# Designing a minibinder against a translationally-controlled tumor protein homolog

A surface rich in lysine poses an awkward chemical problem. Each lysine offers a charged tip and a greasy stem, but it is flexible and already well served by water, so pairing it with an acid may gain little. The helical site considered here, on the translationally-controlled tumor protein homolog from Eurotatoria, mixes lysines with nonpolar and small polar residues. A binder has to balance burying surface against accommodating charge.

Target sequence: MKLFLDIFTGDELCSDSYPIKLVDDVYYEVEGKNISQSNDIDDSLIGGNKAPEGSEAASEEGGVSSSTVTGINVVMTHKLEETPFDKASFKDWLKTYSKKLKEHLQENAPDRVQPFTAGMTKLAKDILSKFDEYRFYLGESMNIDGMVVLQYYREDGLTPIFIYFKDGVREEKY

Starting binder, 71 residues: QSRRERRRARRRRVRARIRRLRRLLANKNDRESQKEFWELFESLTDEDLDALTEEELEELFDMFPDVDPNQ

Here is the predicted structure of the unmutated complex.
Amino acid sequence: MKLFLDIFTGDELCSDSYPIKLVDDVYYEVEGKNISQSNDIDDSLIGGNKAPEGSEAASEEGGVSSSTVTGINVVMTHKLEETPFDKASFKDWLKTYSKKLKEHLQENAPDRVQPFTAGMTKLAKDILSKFDEYRFYLGESMNIDGMVVLQYYREDGLTPIFIYFKDGVREEKY
Amino acid sequence: QSRRERRRARRRRVRARIRRLRRLLANKNDRESQKEFWELFESLTDEDLDALTEEELEELFDMFPDVDPNQ
């Protein structure tokens, strides 16, 4: 399994466990799905397993009671944090992040600079023209200096698609 | 031969708009000028952007306004 880590924050943003498509050599589209996930239900002091000797049944579980969590698998698995943006704050992030990433590429992968800038320009126009169709996420650290992951719904209205900037992640095999 | 003239005419129109954007930010980088840049940028169509070379798209990328411009 390969993990996709934010090159600036080190946050785990994604993995190769989902359908992935590379678009314009600048971003990945990752297909998520809506899921339901139960937390453990602890309706007694863990009613089962009081072995008489050398065991303890302690009420140390706080907050683990009677809940079902629904959400998108990508978001829940990688602990992405949805973050509110408006056009102004998105433009501020976009400019800062894009220039930082371009500088990184100029030093570490000069051949990537032109594909990145060309693709990012086209993607930025598309996002701004359809801004209300997107949701925005940060990695687990909630660090705005890293990537803002974008999410929209496919035409079916049900399939969440996540956008990750190719040059903003590094792969780590596990 | 396809209608190369239509593509070339589109490229000329888009380049004229890019020159206007560059002039706008080179002369003034205040809040009003940045707003005008974004309005012009957002009005470009997919066909407009497809008519540009990678070098021209990089130039447009480099014109994204700075944060906190002075008046």

All structures and binding outcomes here are computed, and none has been tested by experiment.

In the starting model, the binder's helix 2 sets Trp38, Phe41 and Glu42 around target Leu128, while helix 3 faces target Lys122 and Lys125. Helix 4 lays Phe61 and Phe64 across the two target helices that run through Leu94 to Lys102 and Phe116 to Met120. Each variant is made from the running best and compared with it, and mutations always refer to the binder.

## 1. Leu25Ala + Leu44Phe + Pro65Thr

Predicted binding by the Leu25Ala + Leu44Phe + Pro65Thr variant surpasses that of the starting design. Position 25, in helix 1, has no steady target contact in either form, and loop residue 44 keeps its backbone hydrogen bond to target Lys125. In helix 4, Pro65 grazes target Lys95, and Thr65 also brushes Ser98 and Lys99.

The neighboring binder Phe64 gains packing on target Thr121 and Ala124, although binder Glu58 loses its salt bridge to Lys102. Removing a proline may let the helix settle differently, but no single mutation can be credited. All three are carried forward.

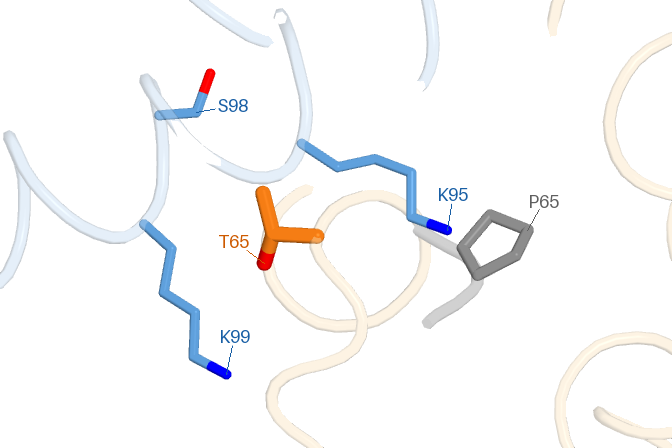
Pro65Thr near target Lys95, Ser98 and Lys99, with the old binder laid onto the new pose; the old side chain is gray, the new one orange and target residues blue. Here and below, any dashes link polar atoms that lie close in one sampled model; the description keeps to bonds found in a majority of the models.

## 2. Phe64Trp

Phe64Trp has higher predicted affinity than the running best. Phe64, in helix 4, packs on target Leu94, Thr121 and Ala124. Tryptophan keeps these partners, adds Lys95, Ser98 and Met120, and hydrogen-bonds to Thr121.

The larger indole probably fills the space between the target helices more completely, and its NH provides a donor that phenylalanine lacks. This variant becomes the running best.

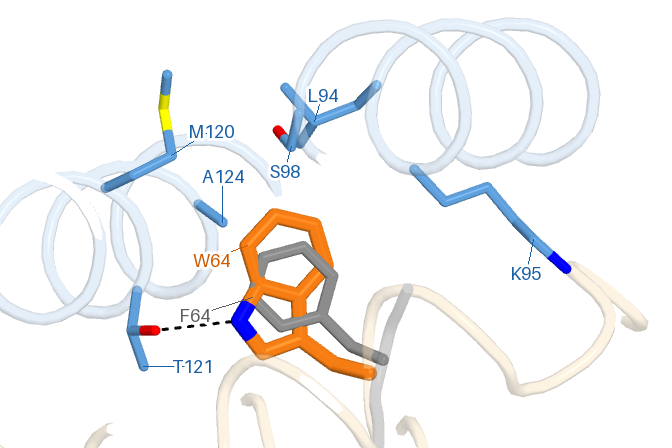
Phe64Trp with target Leu94, Lys95, Ser98, Met120, Thr121 and Ala124.

## 3. Leu49Met + Thr65Tyr

Between Leu49Met + Thr65Tyr and the running best, the predicted advantage goes to the running best. In helix 3, Leu49 packs on target Lys122, and methionine extends this to Thr121 and Lys125. Tyr65 lies against target Lys99, whereas threonine rests on Lys95.

Binder Trp64 meanwhile loses its packing on target Ser98 and Met120. A bulky neighbor may unseat the indole, though the two mutations cannot be separated. Neither is kept.

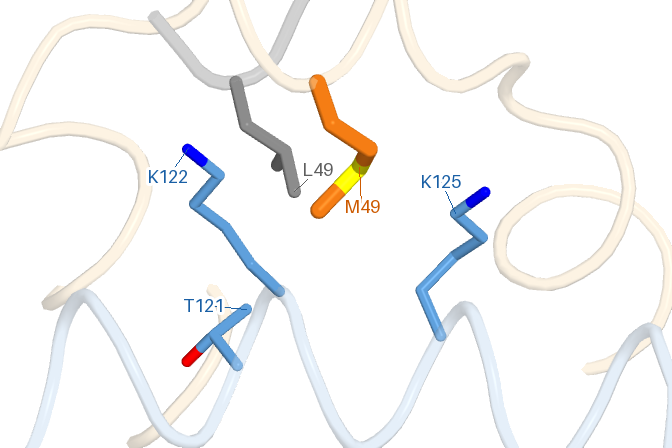
Leu49Met with target Thr121, Lys122 and Lys125.

## 4. Trp38Ile + Phe44Asp + Asp66Glu

Modeled binding by Trp38Ile + Phe44Asp + Asp66Glu trails far behind that of the running best. Trp38 covers target Lys91 and Leu128, but isoleucine only skims Lys91. Asp44 packs on target Lys125, which phenylalanine merely grazes, while binder Asp46 loses its salt bridge to that lysine. Glu66 preserves the salt bridge to target Lys99 but loses a backbone hydrogen bond to Lys95.

Losing the broad ring at 38 is a plausible cause, although that mutation is not isolated. The set is dropped.

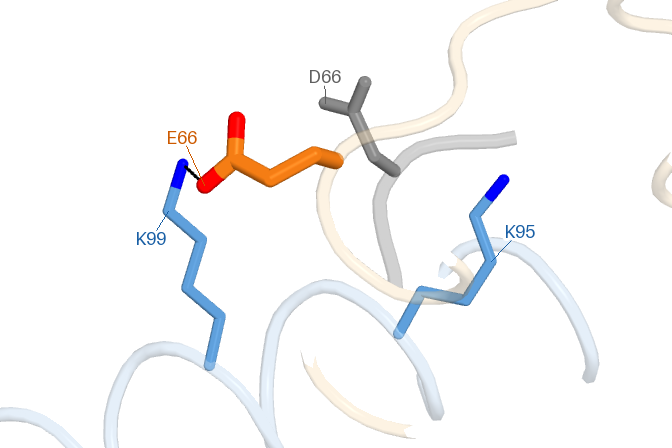
Asp66Glu with target Lys95 and Lys99.

## 5. Asp66Thr + Gln71Lys

For Asp66Thr + Gln71Lys, predicted affinity is similar to that of the running best. Threonine, at the end of helix 4, gives up the aspartate's salt bridge to target Lys99 and backbone hydrogen bond to Lys95, leaving only light contact. The terminal residue brushes target Ala88 in both forms.

These polar contacts appear to be worth little, perhaps because water readily replaces them. The running best stands.

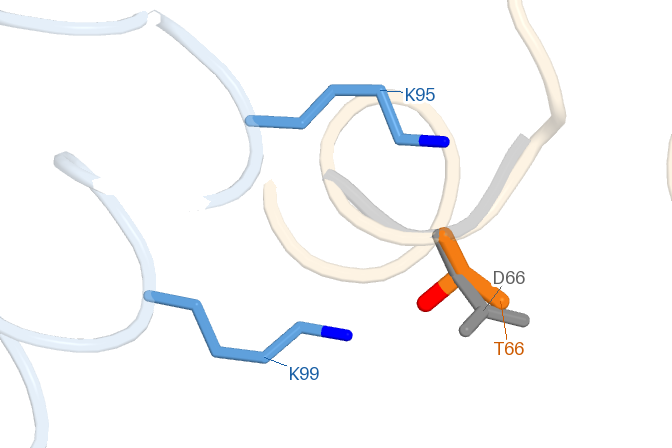
Asp66Thr with target Lys95 and Lys99.

## 6. Asp46Lys + Leu49Lys + Phe61Met

Against Asp46Lys + Leu49Lys + Phe61Met, the running best holds a large predicted advantage. Lys46 loses the aspartate's packing on target Lys122 and salt bridge to Lys125. Lys49 still packs on Lys122 and adds a salt bridge to target Asp126. Met61 retains the phenylalanine's contacts with target Ser98, Lys102, Phe116 and Thr117 but no longer reaches Met120.

Both the added positive charge beside target lysines and the replacement of a rigid ring by a flexible chain could contribute. None of the mutations is retained.

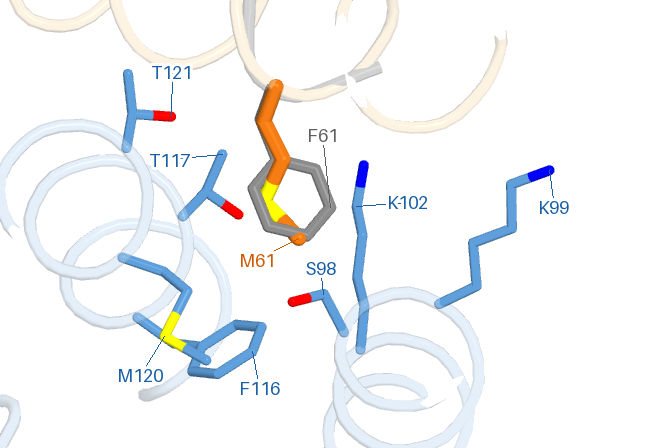
Phe61Met with target Ser98, Lys99, Lys102, Phe116, Thr117, Met120 and Thr121.

## 7. Phe41Pro + Phe44Trp + Pro69Glu

Computed binding by Phe41Pro + Phe44Trp + Pro69Glu falls far short of the running best. Phe41 packs on target Thr121, Ala124 and Lys125, whereas proline only grazes Lys125. Trp44 remains as peripheral as Phe44. In the binder's tail, Pro69 rests on target Ala88, Lys91 and Asp92, and glutamate finds no steady partner.

Two packing groups disappear together, and a proline may also distort helix 2. The variant is discarded.

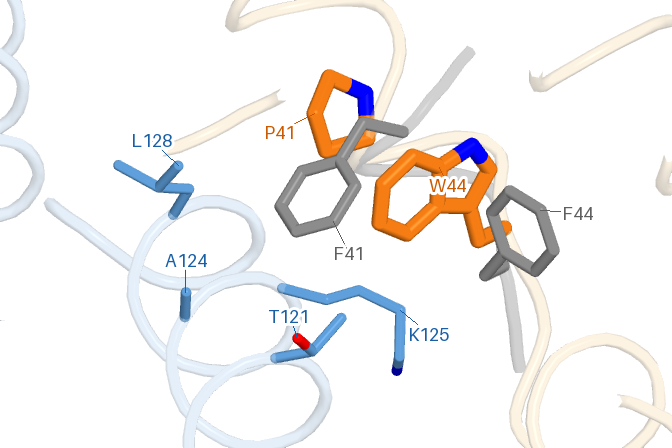
Phe41Pro and Phe44Trp with target Thr121, Ala124, Lys125 and Leu128.

## 8. Asp68Met + Gln71Asp

Asp68Met + Gln71Asp has about the same expected affinity as the running best. Met68 trades a salt bridge to target Lys95 for a glancing contact, and Asp71 loses the glutamine's light touch on Ala88. Binder Pro69 also lifts off target Ala88 and Lys91.

The tail therefore seems to contribute little, which points toward Phe41Pro as the likelier problem in variant 7. Neither mutation is adopted.

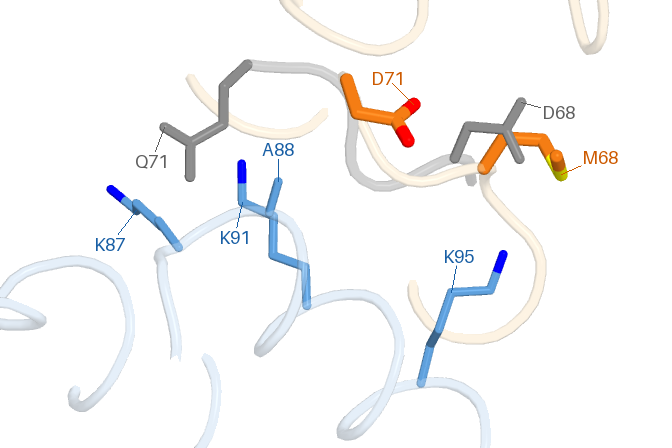
Asp68Met and Gln71Asp with target Lys87, Ala88, Lys91 and Lys95.

## 9. Ser33Ala

Ser33Ala and the running best tie in predicted binding. This helix 2 position has no steady target contact as either serine or alanine. Alanine generally favors helices, but no benefit shows here, and Ser33 stays.

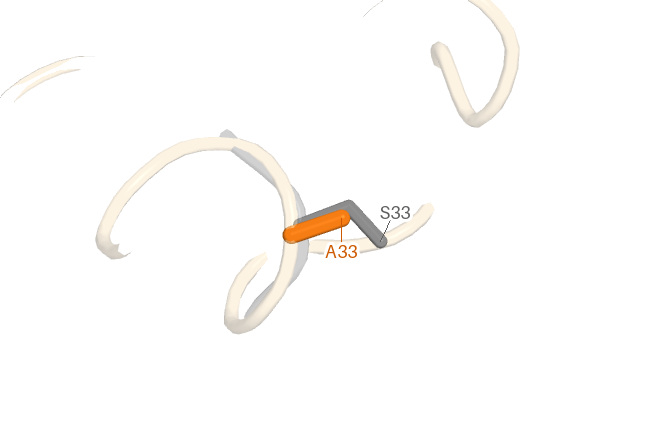
Ser33Ala, with no target residue close enough to be drawn.

## 10. Thr45Glu + Glu54Tyr + Asp62Glu

Predicted binding by Thr45Glu + Glu54Tyr + Asp62Glu resembles that of the running best. Loop residue 45 only brushes target Lys125, even as an acid. In helix 4, Tyr54 adds target Ala118 to the glutamate's packing on Gln114, and Glu62 preserves the aspartate's salt bridge to Lys102.

Binder Glu58 exchanges its own bridge to that lysine for a hydrogen bond to target Gln114. These exchanges may roughly cancel, and the running best is unchanged.

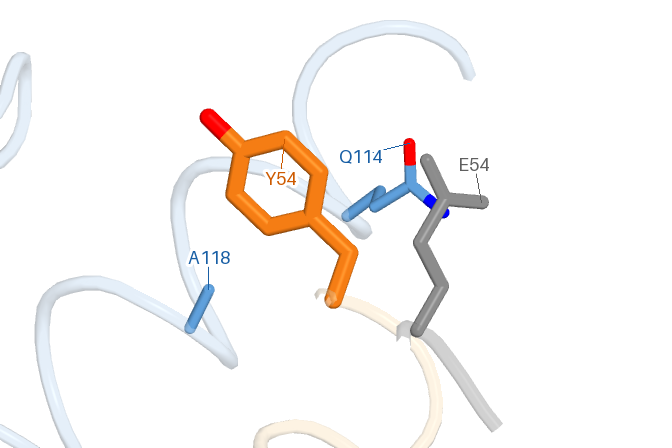
Glu54Tyr with target Gln114 and Ala118.

## 11. Phe61Tyr

With Phe61Tyr, modeled affinity is similar to that of the running best. The ring still packs on target Ser98, Lys102, Phe116 and Thr117. Tyrosine gains a hydrogen bond to the Ser98 backbone but loses contact with Met120.

The site appears to accept either ring, with the new bond perhaps offsetting lost packing and the cost of taking a hydroxyl out of water. Phe61 stays.

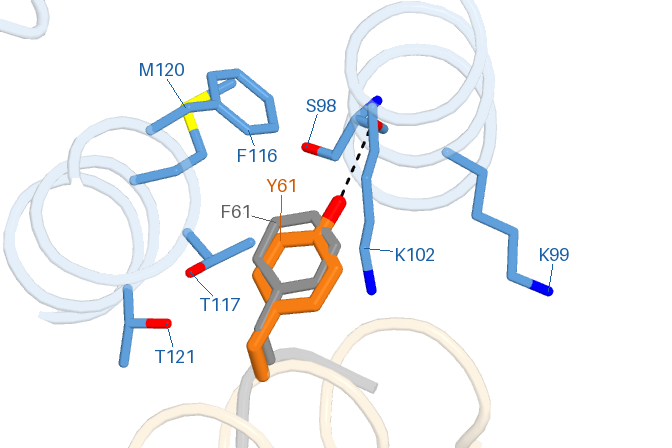
Phe61Tyr with target Ser98, Lys99, Lys102, Phe116, Thr117, Met120 and Thr121.

## 12. Phe41Tyr

Neither Phe41Tyr nor the running best has a clear predicted advantage. Tyrosine keeps the packing on target Thr121 and Lys125 and hydrogen-bonds to their backbones, but loses Ala124.

As at position 61, keeping the ring seems sufficient, and extra hydrogen bonds bring no evident gain. Phe41 is retained.

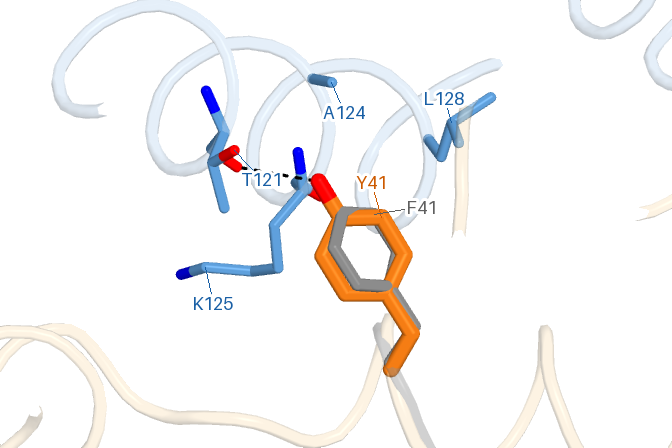
Phe41Tyr with target Thr121, Ala124, Lys125 and Leu128.

## 13. Thr65Arg

Predicted binding by the Thr65Arg variant is far weaker than that of the running best. Where threonine rests on target Lys95, arginine packs on Ser98 and Lys99 and brings its positive charge close to Lys102. Binder Phe61 loses target Met120, and binder Trp64 loses Ser98.

Repulsion is a likely contributor. Since the Tyr65 variant also loosens Trp64, bulk at this position may matter as well. Thr65 stays.

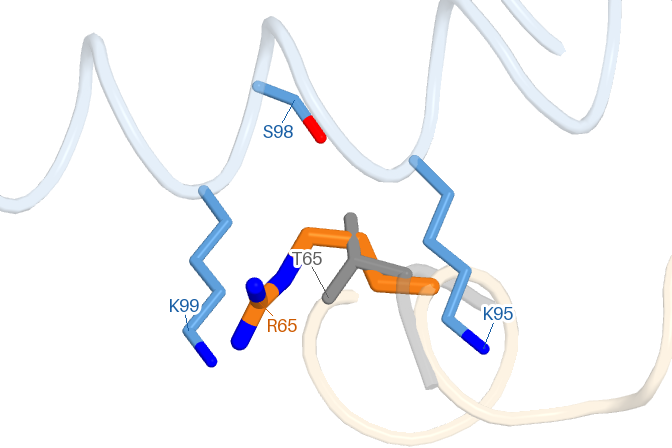
Thr65Arg with target Lys95, Ser98 and Lys99.

## 14. Glu42Asn + Phe61Met

Glu42Asn + Phe61Met has far lower predicted affinity than the running best. Asparagine removes the charge that pairs Glu42 with target Lys87 and Lys91, and methionine removes the ring lying against target Phe116 and Met120.

The model cannot place this binder reliably, so its new contacts are unknown. Phe61Met is shared with variant 6, which is suggestive but does not isolate it. Both mutations are dropped.

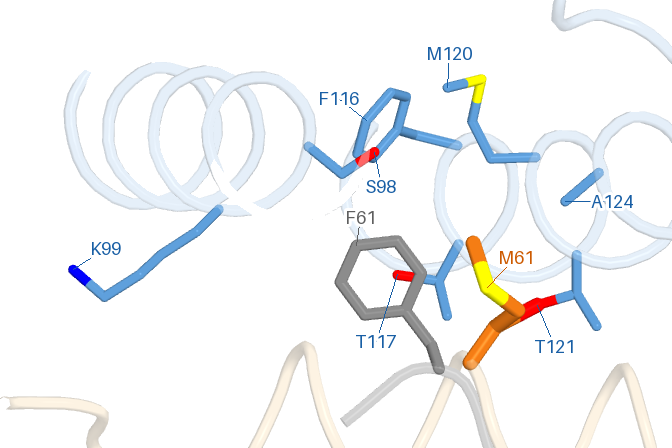
Phe61Met with target Ser98, Lys99, Phe116, Thr117, Met120, Thr121 and Ala124.

## 15. Glu42Lys

Glu42Lys against the running best is a tie in computed binding. Lysine gives up the salt bridges to target Lys87 and Lys91, keeps the packing on Leu128 and adds Ser129.

Tolerance of a charge reversal suggests that these bridges are dispensable, and makes Phe61Met the stronger suspect in variant 14. That inference is tentative, because the shorter asparagine might also lose the Leu128 packing. Glu42 stays.

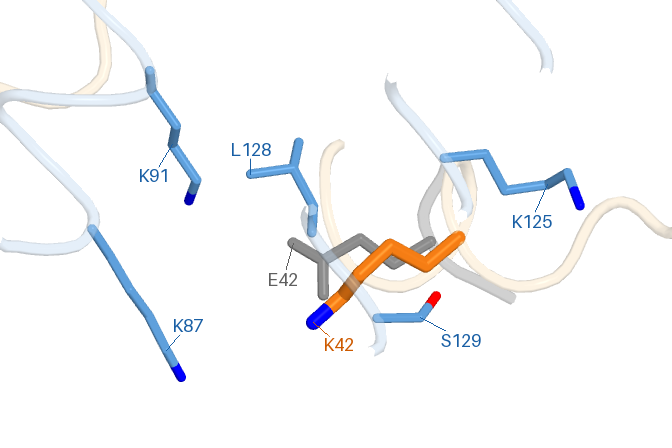
Glu42Lys with target Lys87, Lys91, Lys125, Leu128 and Ser129.

## 16. Leu57His + Asn70Pro

Modeled binding by Leu57His + Asn70Pro exceeds that of the running best. Leu57, in helix 4, only skims target Ala118 and Thr121, whereas histidine packs on Ala118. In the tail, Asn70 brushes target Lys91 and proline brushes Ala88. Elsewhere, binder Glu58 gains packing on target Lys102, while binder Phe41 loses Ala124 and Lys125.

A flat ring may sit well on the small alanine, and proline may stiffen the tail, but these mixed changes do not clearly explain the gain. Both mutations are carried forward.

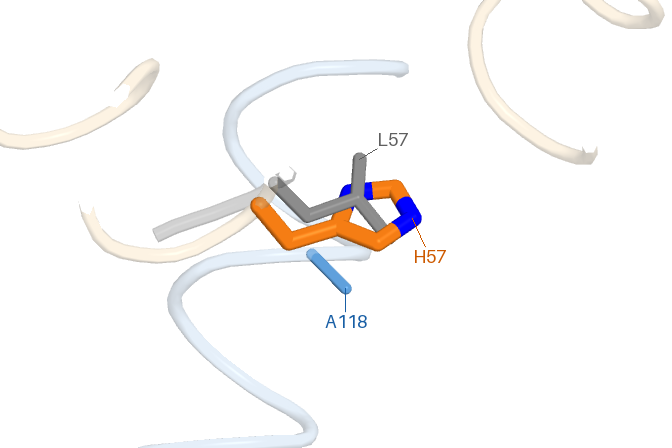
Leu57His with target Ala118.

## 17. Leu49Met + Phe61Ala

Leu49Met + Phe61Ala has much lower expected affinity than the running best. Met49 keeps the leucine's contact with target Lys122 and swaps Lys125 for Thr121. Ala61 retains only target Thr117, abandoning Ser98, Lys102, Phe116 and Met120.

The vacated ring site is the likely cause, although Leu49Met also occurs in the weaker variant 3 and may share responsibility. Neither mutation is kept.

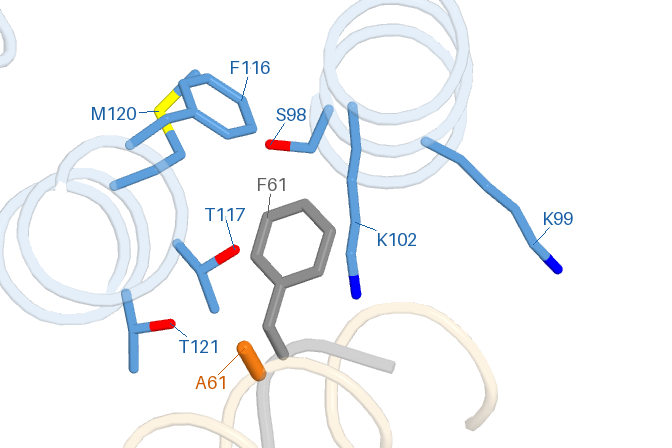
Phe61Ala with target Ser98, Lys99, Lys102, Phe116, Thr117, Met120 and Thr121.

## The resulting design

The overall best is variant 16, which carries Leu25Ala + Leu44Phe + Leu57His + Phe64Trp + Pro65Thr + Asn70Pro. It is predicted to bind far better than the starting design, and its interface is modeled with confidence.

Final sequence: QSRRERRRARRRRVRARIRRLRRLAANKNDRESQKEFWELFESFTDEDLDALTEEEHEELFDMWTDVDPPQ

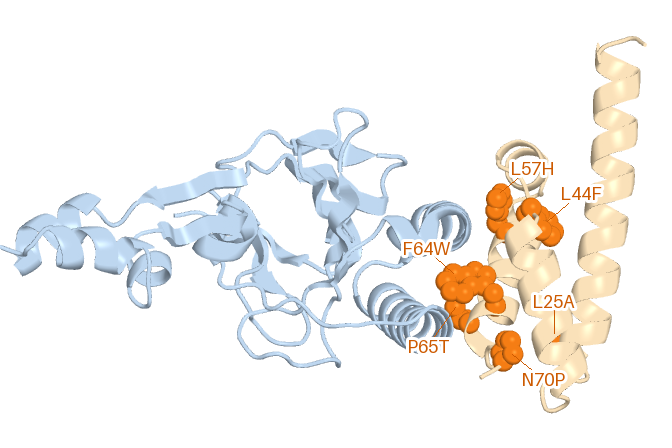
The whole final complex, with the target pale blue, the binder pale orange and side chains that differ from the start as orange spheres.

## What this target wants from a binder

The predictions favor aromatic packing between the target's helices. Binder position 64 prefers tryptophan to phenylalanine, spanning target Leu94, Met120 and Ala124 and hydrogen-bonding to Thr121; this is the only gain traced to a single mutation. Position 61, against target Phe116, accepts phenylalanine or tyrosine. On helix 2, the models favor keeping Trp38 over target Lys91 and Leu128, and phenylalanine or tyrosine at 41 against Thr121. Every variant lacking a ring at 38, 41 or 61 is predicted to bind far worse, though each also carries other mutations.

Around this core, the models favor a compact, uncharged threonine at binder position 65, and histidine at 57 together with proline at 70. The acids at 42, 66 and 68 appear replaceable despite their salt bridges to target lysines, while the case for retaining Asp46 and Leu49 rests only on combined mutations. The predictions argue against shrinking the aromatic anchors, crowding Trp64 with a bulky neighbor, or placing positive charge at 65, near target Lys102.